User: What surface of the target does the binder cover? The target is a toll/interleukin-1 receptor domain-containing protein from Verrucomicrobium spinosum, and the binder is a nanobody, both numbered sequentially along the chain.

Target: MPSPEPLRLFISYAQRDIRHLDVFKQNLKVMQMNGLIKTGSEWDQDIRRELDDADIIVFMVSTNFLASDYIRGVEMARAIQRKEASEAELVTLLLEPDCGWKDPHQLKLRGTDQTITCNLKKYQAIHPRNRKAARWPTTANAFNHVEPALTKLRETILARRPVGEFLPRHRPTG

Starting nanobody: QVQLVESGGGLVQAEGSLRLSCLVSGDTSDYPSAGWYRQAPGKQREFVARITSSGRKIYADSVRGRFTISKDNSKKTLYLQMGSLQPEDTAVYYCRLLLPIVYWGQGTQVTVSS

Here is the predicted structure of the unmutated complex.
Amino acid sequence: MPSPEPLRLFISYAQRDIRHLDVFKQNLKVMQMNGLIKTGSEWDQDIRRELDDADIIVFMVSTNFLASDYIRGVEMARAIQRKEASEAELVTLLLEPDCGWKDPHQLKLRGTDQTITCNLKKYQAIHPRNRKAARWPTTANAFNHVEPALTKLRETILARRPVGEFLPRHRPTG
Amino acid sequence: QVQLVESGGGLVQAEGSLRLSCLVSGDTSDYPSAGWYRQAPGKQREFVARITSSGRKIYADSVRGRFTISKDNSKKTLYLQMGSLQPEDTAVYYCRLLLPIVYWGQGTQVTVSS
């Protein structure tokens, strides 16, 4: 059985949370070295292509994340579309569990006049190891409990499950 | 106003080949993600192959090495070259396009006889 290609992980984060991103990436190093995942470029002009190619999308959710017009207008809306269309898996890391992430959020679908109302509690969310922490710590091993969740998502993707719960927007025949 | 029209299905003997086409028409300037799914009688619709905007090709394990997805942007056509067909590949094959919303074609029947 040939080794599968590494799954592409896209991480959406607010610039002010870069310390959390750096620690998270270090905690992923073993998975990357074993060829299980790979991460794309940091945010730059190629971010959209990496978001469209990702197998797993990680939101690093904080007050800063939710307040960013760029994240909402570019990354969240497209990521939600891809998750709802079963093209990618989505997981949320709650950098600040009390930041209002459960509230409805209005997202504009790129290239349309449509907006959608999104509630992130519909998707898998991971808390800091200490569930009462106001903020995810940035200690060296702070994200190690995320690895098993990513491994399970990878196994799910590789199993090629039937698309049993997608919701087509148009009628299949005229 | 996007429409997807599949063609190329039919009856074929085991170990045979078919090429499915999906013509994309309507008001779209690009389609960053396009793919093929299939549904056998009494089974759930399952993923077959997908091609991303960057050209990355992703296959279900059951078809890897036998099927090839491709697209021709100038003709607005998505293809699925199916080789080494087996009876288990018998299904209705659907083209899917992910834009701001999901579009499906009507499906084309592929029947593989032993």

Reply: The site spans helices, neighboring loops and a bit of strand, and it is rich in arginines and acidic residues. Every structure and effect here is computed, with nothing measured. Each round changes the parent, meaning the best design so far.

User: Judge the T52S/I101P variant: does binding drop?

Reply: Yes, it is predicted to drop. The changes remove a methyl group in CDR2 and stiffen CDR3, but neither parent nor variant has a reliable pose, so contacts cannot explain the loss. The starting design stays.

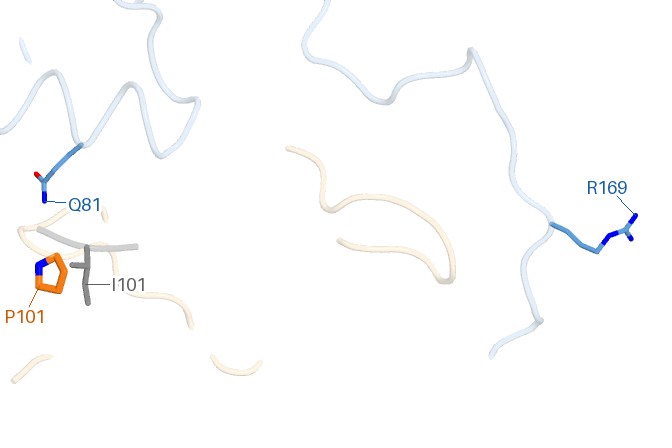
I101P near target Q81 and R169, with the old side chain gray, the new one orange and target residues blue. Throughout, dashed lines are the polar contacts of just the one model drawn; only those that persist from model to model count as bonds in the text.

User: So if I introduce S54G, does binding go down?

Reply: No, predicted binding holds about steady. The CDR2 glycine grazes target R49, but the unsettled parent offers no contacts for comparison. The change is not kept.

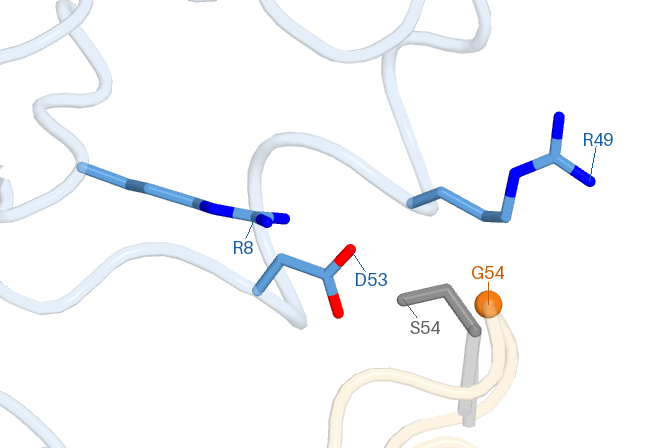
S54G with target R8, R49 and D53.

User: Estimate whether R50K/R56H improves, impairs or maintains binding.

Reply: It likely impairs it, by the prediction. Two CDR2 arginines give way to residues with fewer hydrogen-bond donors. With no dependable pose before or after, the cause is unclear. The parent stays.

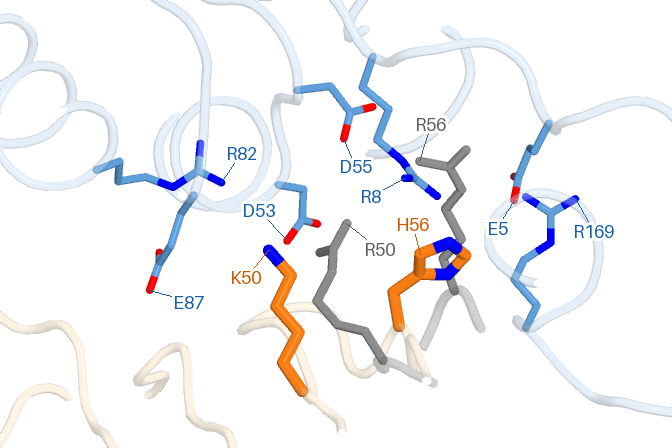
R50K/R56H with target E5, R8, D53, D55, R82, E87 and R169.

User: Tighter or looser after Y31F/I101P?

Reply: Looser, as modelled. CDR1 loses a hydroxyl and CDR3 gains a proline, and the placement remains uncertain. Both rounds with I101P do worse, though neither tests it alone. These changes are dropped.

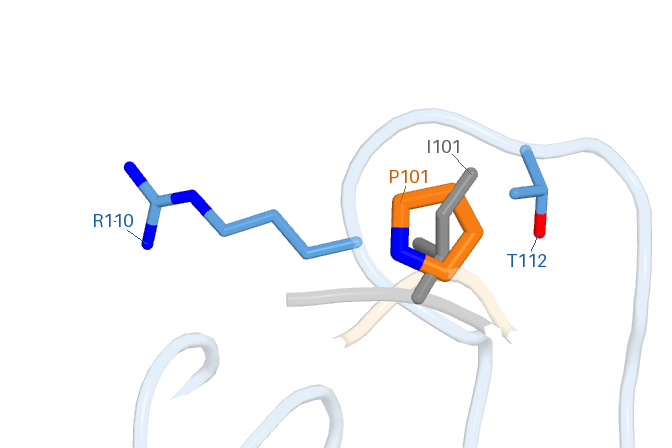
I101P near target R110 and T112, with the old binder laid onto the new pose.

User: Evaluate the effect of S54D/R56T on affinity.

Reply: Predicted affinity decreases. CDR2 gains a negative charge and loses a positive one, but there is still no trustworthy pose to interpret. The starting design remains the parent.

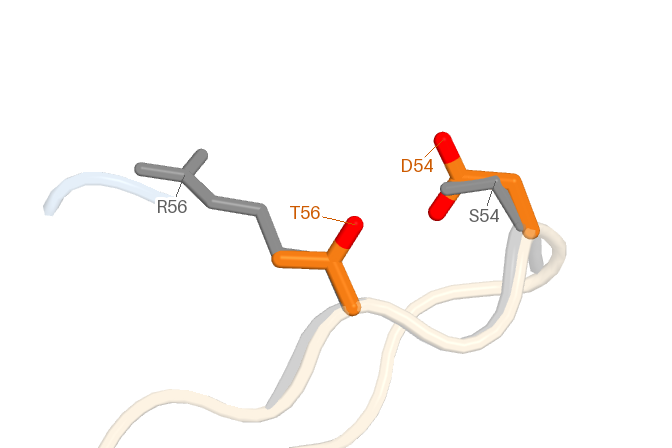
S54D/R56T, with the old binder laid onto the new pose and no target residue close enough to draw.

User: P32M/I101V: keep or toss?

Reply: Keep; predicted binding improves greatly, and a defined pose appears. M32 in CDR1 rests against target R78 and R82, while V101 in CDR3 only brushes target Q81 and Q114. A flexible methionine plausibly suits the hydrocarbon stems of arginines, although this round cannot separate the two changes. This is the new parent.

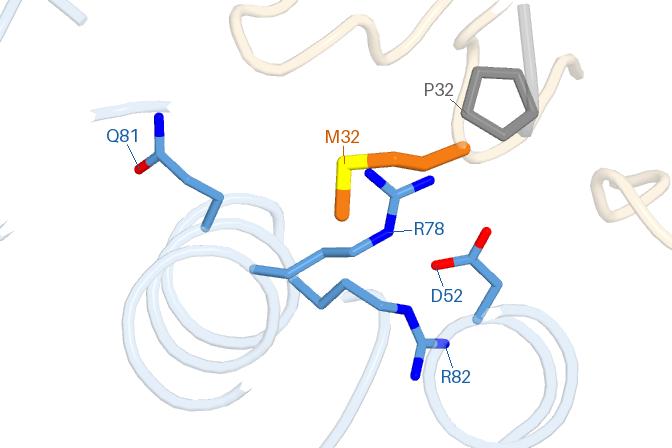
P32M with target D52, R78, Q81 and R82.

User: Judge the D30R/R50K variant: does binding drop?

Reply: Yes, sharply in the prediction, and the pose becomes unreliable. In the parent, D30 in CDR1 forms salt bridges with target R48 and R78. Binder R50 pairs with target E87 and hydrogen bonds to its backbone. Arginine at 30 probably turns attraction into repulsion, and lysine at 50 may not reproduce arginine's bonds. Either could be responsible, and both are discarded.

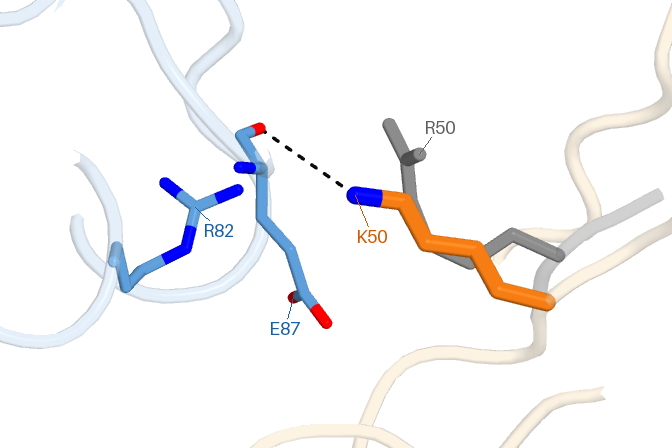
R50K with target R82 and E87.

User: So if I introduce S54G on this parent, does binding go down?

Reply: No, predicted binding goes up. Binder S54 lies against target R49 and hydrogen bonds to target D53, whereas glycine only skims them. The pose shifts, however, and binder T52 gains packing on target D52. Removing the side chain may let CDR2 settle better, a benefit that perhaps needs the defined pose missing earlier. S54G is carried forward.

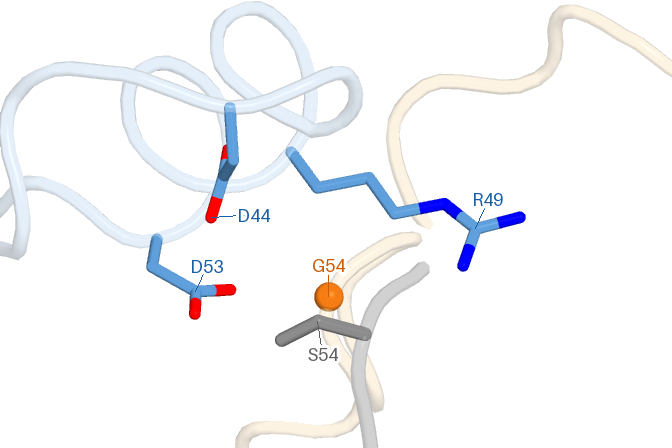
S54G with target D44, R49 and D53.

User: Estimate whether A34L/T52S/K57T/L99A improves, impairs or maintains binding.

Reply: It likely impairs it, by a large predicted margin. Serine at 52 keeps threonine's hydrogen bond to target D53 but loses its packing on target D52 and D53. Position 34 stays out of contact, T57 grazes target E165, and the backbone of A99 bonds to target R78. As the pose shifts, binder L98 reaches R78, but D30 loses its salt bridge there and M32 leaves R78 and R82. Those losses probably outweigh the gains, with no single change to blame. The parent stays.

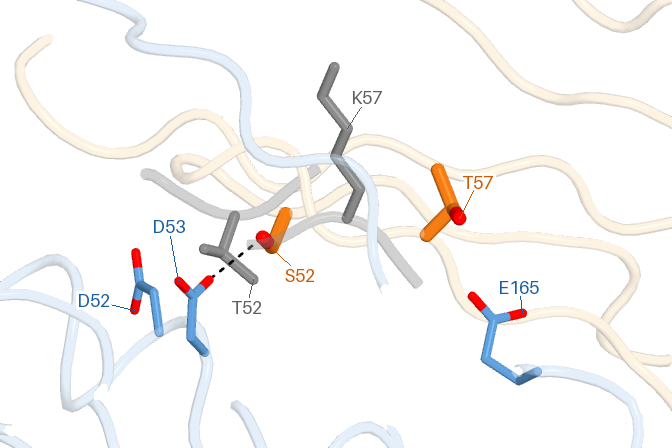
T52S and K57T with target D52, D53 and E165.

User: Tighter or looser after Y31V/A34I/K57I/L99A?

Reply: Tighter, as modelled, though the contacts do not explain it. Binder Y31 makes a backbone hydrogen bond to target R78, while V31 only brushes target D52 and R78. Positions 34, 57 and 99 have no lasting contact before or after, so the benefit may come through loop shape. All four enter the parent.

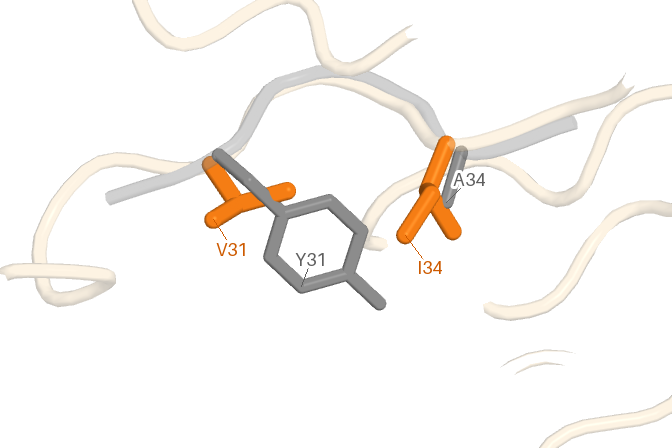
Y31V and A34I, with no target residue close enough to draw.

User: Evaluate the effect of R50P on affinity.

Reply: Predicted affinity decreases steeply. Proline gives up the salt bridge, backbone hydrogen bond and packing that arginine makes with target E87, and the pose moves. Binder R50 sits near the like charge of target R82, but pairing with E87 apparently more than compensates. Proline may also distort the binder's backbone. R50 stays.

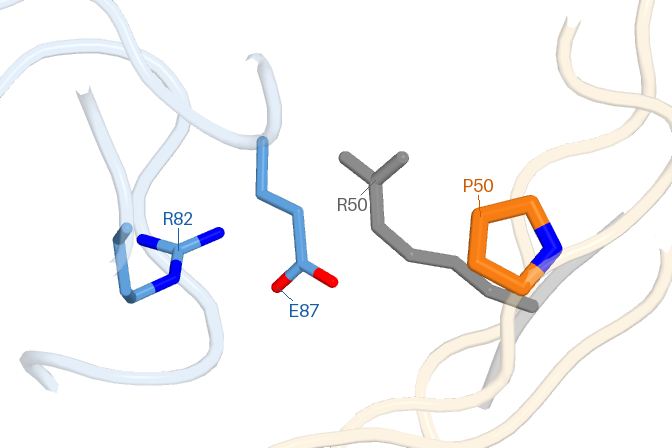
R50P with target R82 and E87.

User: S33G/Y59H: keep or toss?

Reply: Toss; predicted binding is far worse. S33 in CDR1 hydrogen bonds to target E87, and glycine loses that contact. The pose shifts, and binder R50 loses its salt bridge to E87 too. Position 59 has no steady contact either way, so S33G is the likelier cause, though it is not tested alone.

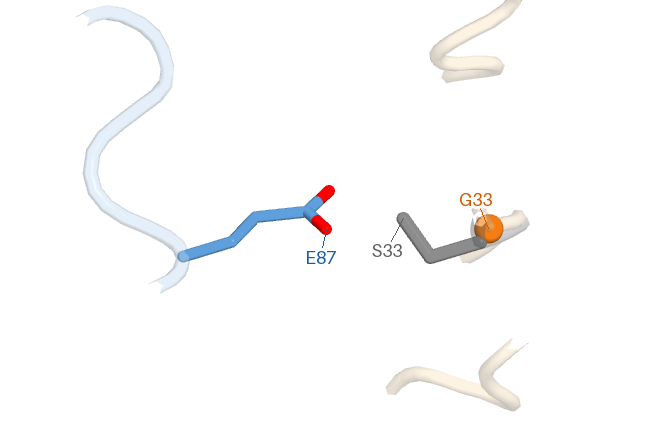
S33G with target E87.

User: Judge the L98H variant: does binding drop?

Reply: Yes, the predicted drop is large. L98 in CDR3 nestles against target R82 and A85. Histidine instead touches target Q81, A85 and E87, and hydrogen bonds to E87. Meanwhile, binder R50 loses its salt bridge to E87, M32 leaves target D52, and T52 loses packing on target D53. The polar ring may compete with R50 and unsettle the fit, so leucine stays.

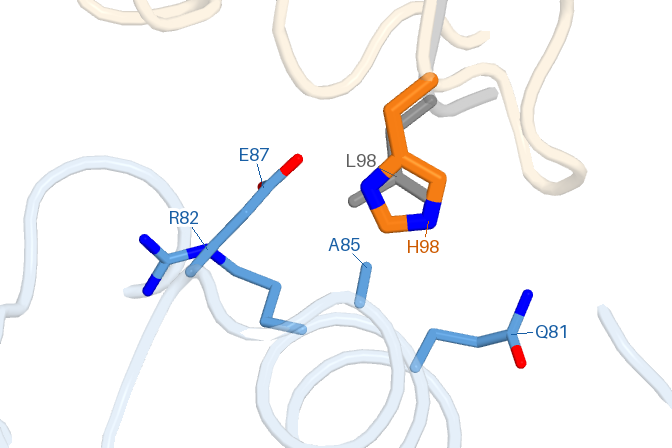
L98H with target Q81, R82, A85 and E87.

User: So if I introduce V31D/R56D/L98Y/P100E, does binding go down?

Reply: Yes, it is predicted to fall a long way, leaving no reliable pose. Binder R56 forms salt bridges with target E5 and D55 and bonds to the backbone of target D53, so aspartate would probably be repelled there. Binder P100 lies against target L109 and T112, with a backbone hydrogen bond to target Q81, and glutamate seems ill suited to that partly nonpolar spot. Tyrosine also adds bulk at 98, and aspartate adds charge at 31, near target D52. The blame cannot be divided, and none is kept.

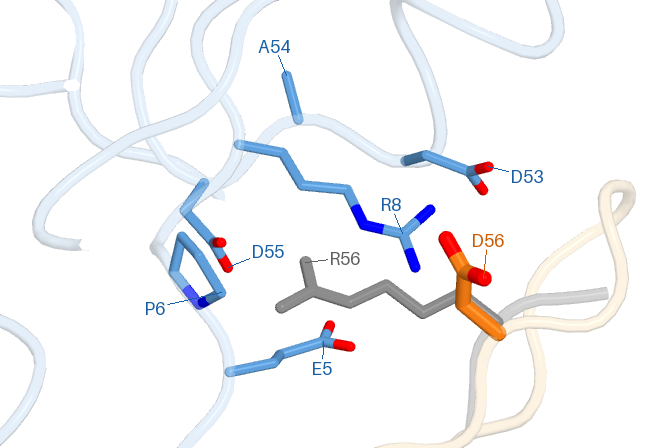
R56D with target E5, P6, R8, D53, A54 and D55, with the variant laid onto the earlier design's pose.

User: Estimate whether G55Y improves, impairs or maintains binding.

Reply: It likely maintains it, by the prediction. This CDR2 glycine grazes target D53, and tyrosine merely grazes target R49 instead. The position seems to have room for a ring without rewarding it. The parent is unchanged.

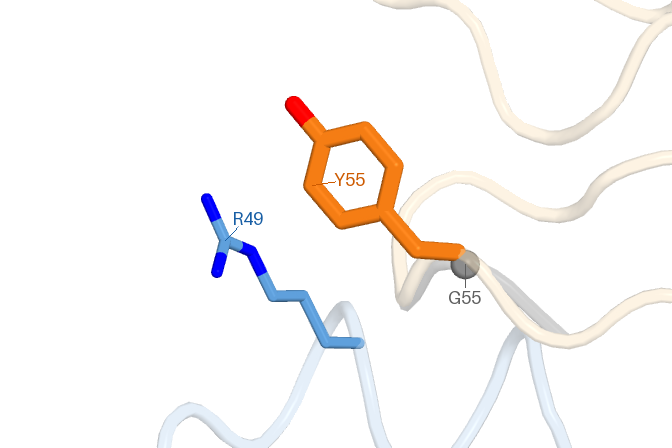
G55Y with target R49.

User: Tighter or looser after M32P?

Reply: Much looser, as modelled. Methionine's packing on target D52, R78 and R82 goes, along with any dependable pose. This reversal isolates position 32 and suggests that methionine drives much of the earlier gain from P32M/I101V. Proline probably lacks the reach and may constrain CDR1. M32 stays.

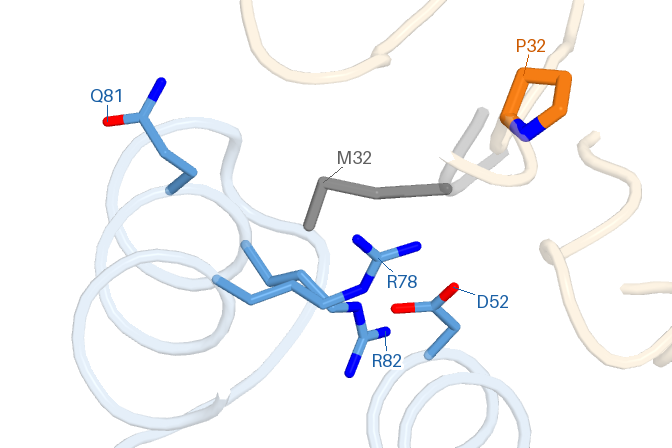
M32P with target D52, R78, Q81 and R82, with the variant laid onto the earlier design's pose.

User: Evaluate the effect of M32Y/G54S on affinity.

Reply: Predicted affinity decreases. Tyrosine keeps contact with target R78 and adds Q81, but loses D52 and R82. Serine restores packing on target R49 and the hydrogen bond to target D53. Binder L98 gains contact with target E87, while D30 loses its salt bridge to target R48 and P100 leaves target T112. Both changes may contribute, since serine already fares worse than glycine in a posed parent. Neither is kept.

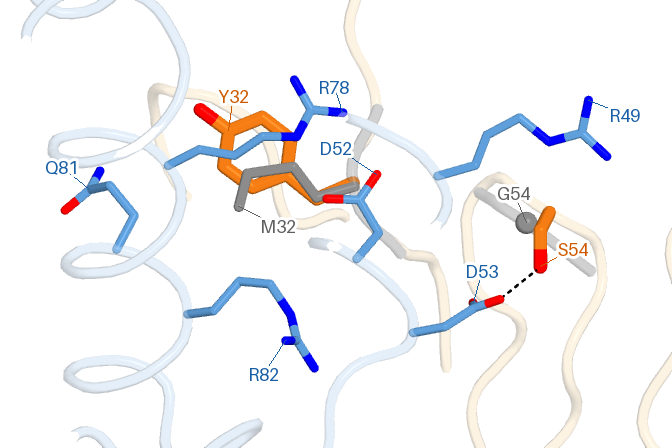
M32Y/G54S with target R49, D52, D53, R78, Q81 and R82.

User: Which design is best overall, and what does this target want?

Reply: The best carries Y31V/P32M/A34I/S54G/K57I/L99A/I101V. It is predicted to bind far better than the start, with a confident modelled interface.

Final nanobody: QVQLVESGGGLVQAEGSLRLSCLVSGDTSDVMSIGWYRQAPGKQREFVARITSGGRIIYADSVRGRFTISKDNSKKTLYLQMGSLQPEDTAVYYCRLLAPVVYWGQGTQVTVSS

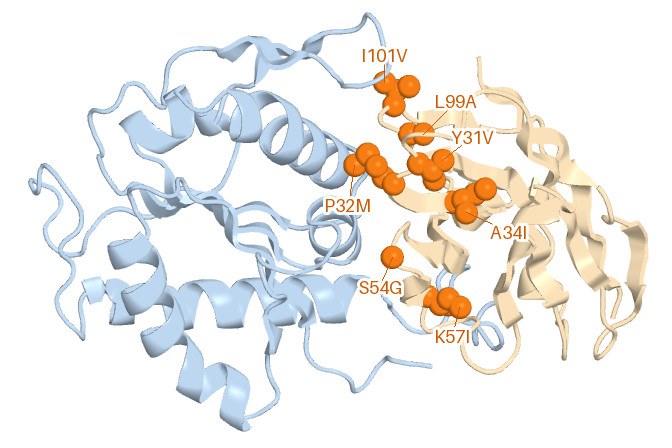
The whole final complex, with the target pale blue, the binder pale orange and side chains that differ from the start as orange spheres.

The predictions favor nonpolar side chains against the target's arginines: a flexible methionine at binder position 32 on R78 and R82, and leucine at 98 on R82 and A85. Binder P100 adds packing on target L109 and T112.

They also favor matched charges and hydrogen bonds. Binder R50, S33 and R96 converge on target E87, binder D30 pairs with target R48 and R78, and binder R56 pairs with target E5 and D55. In CDR2, T52 and S53 supply small polar side chains against target D52 and D53, with glycine preferred at 54. Of these, only positions 32, 50, 54 and 98 are tested singly, so the rest are less certain.

The predictions argue against proline at 32 or 50, histidine at 98 and, more tentatively, reversed charges at 30 or 56. They do not reward a new hydrogen bond that comes at the cost of established packing or the salt bridge from binder R50 to target E87.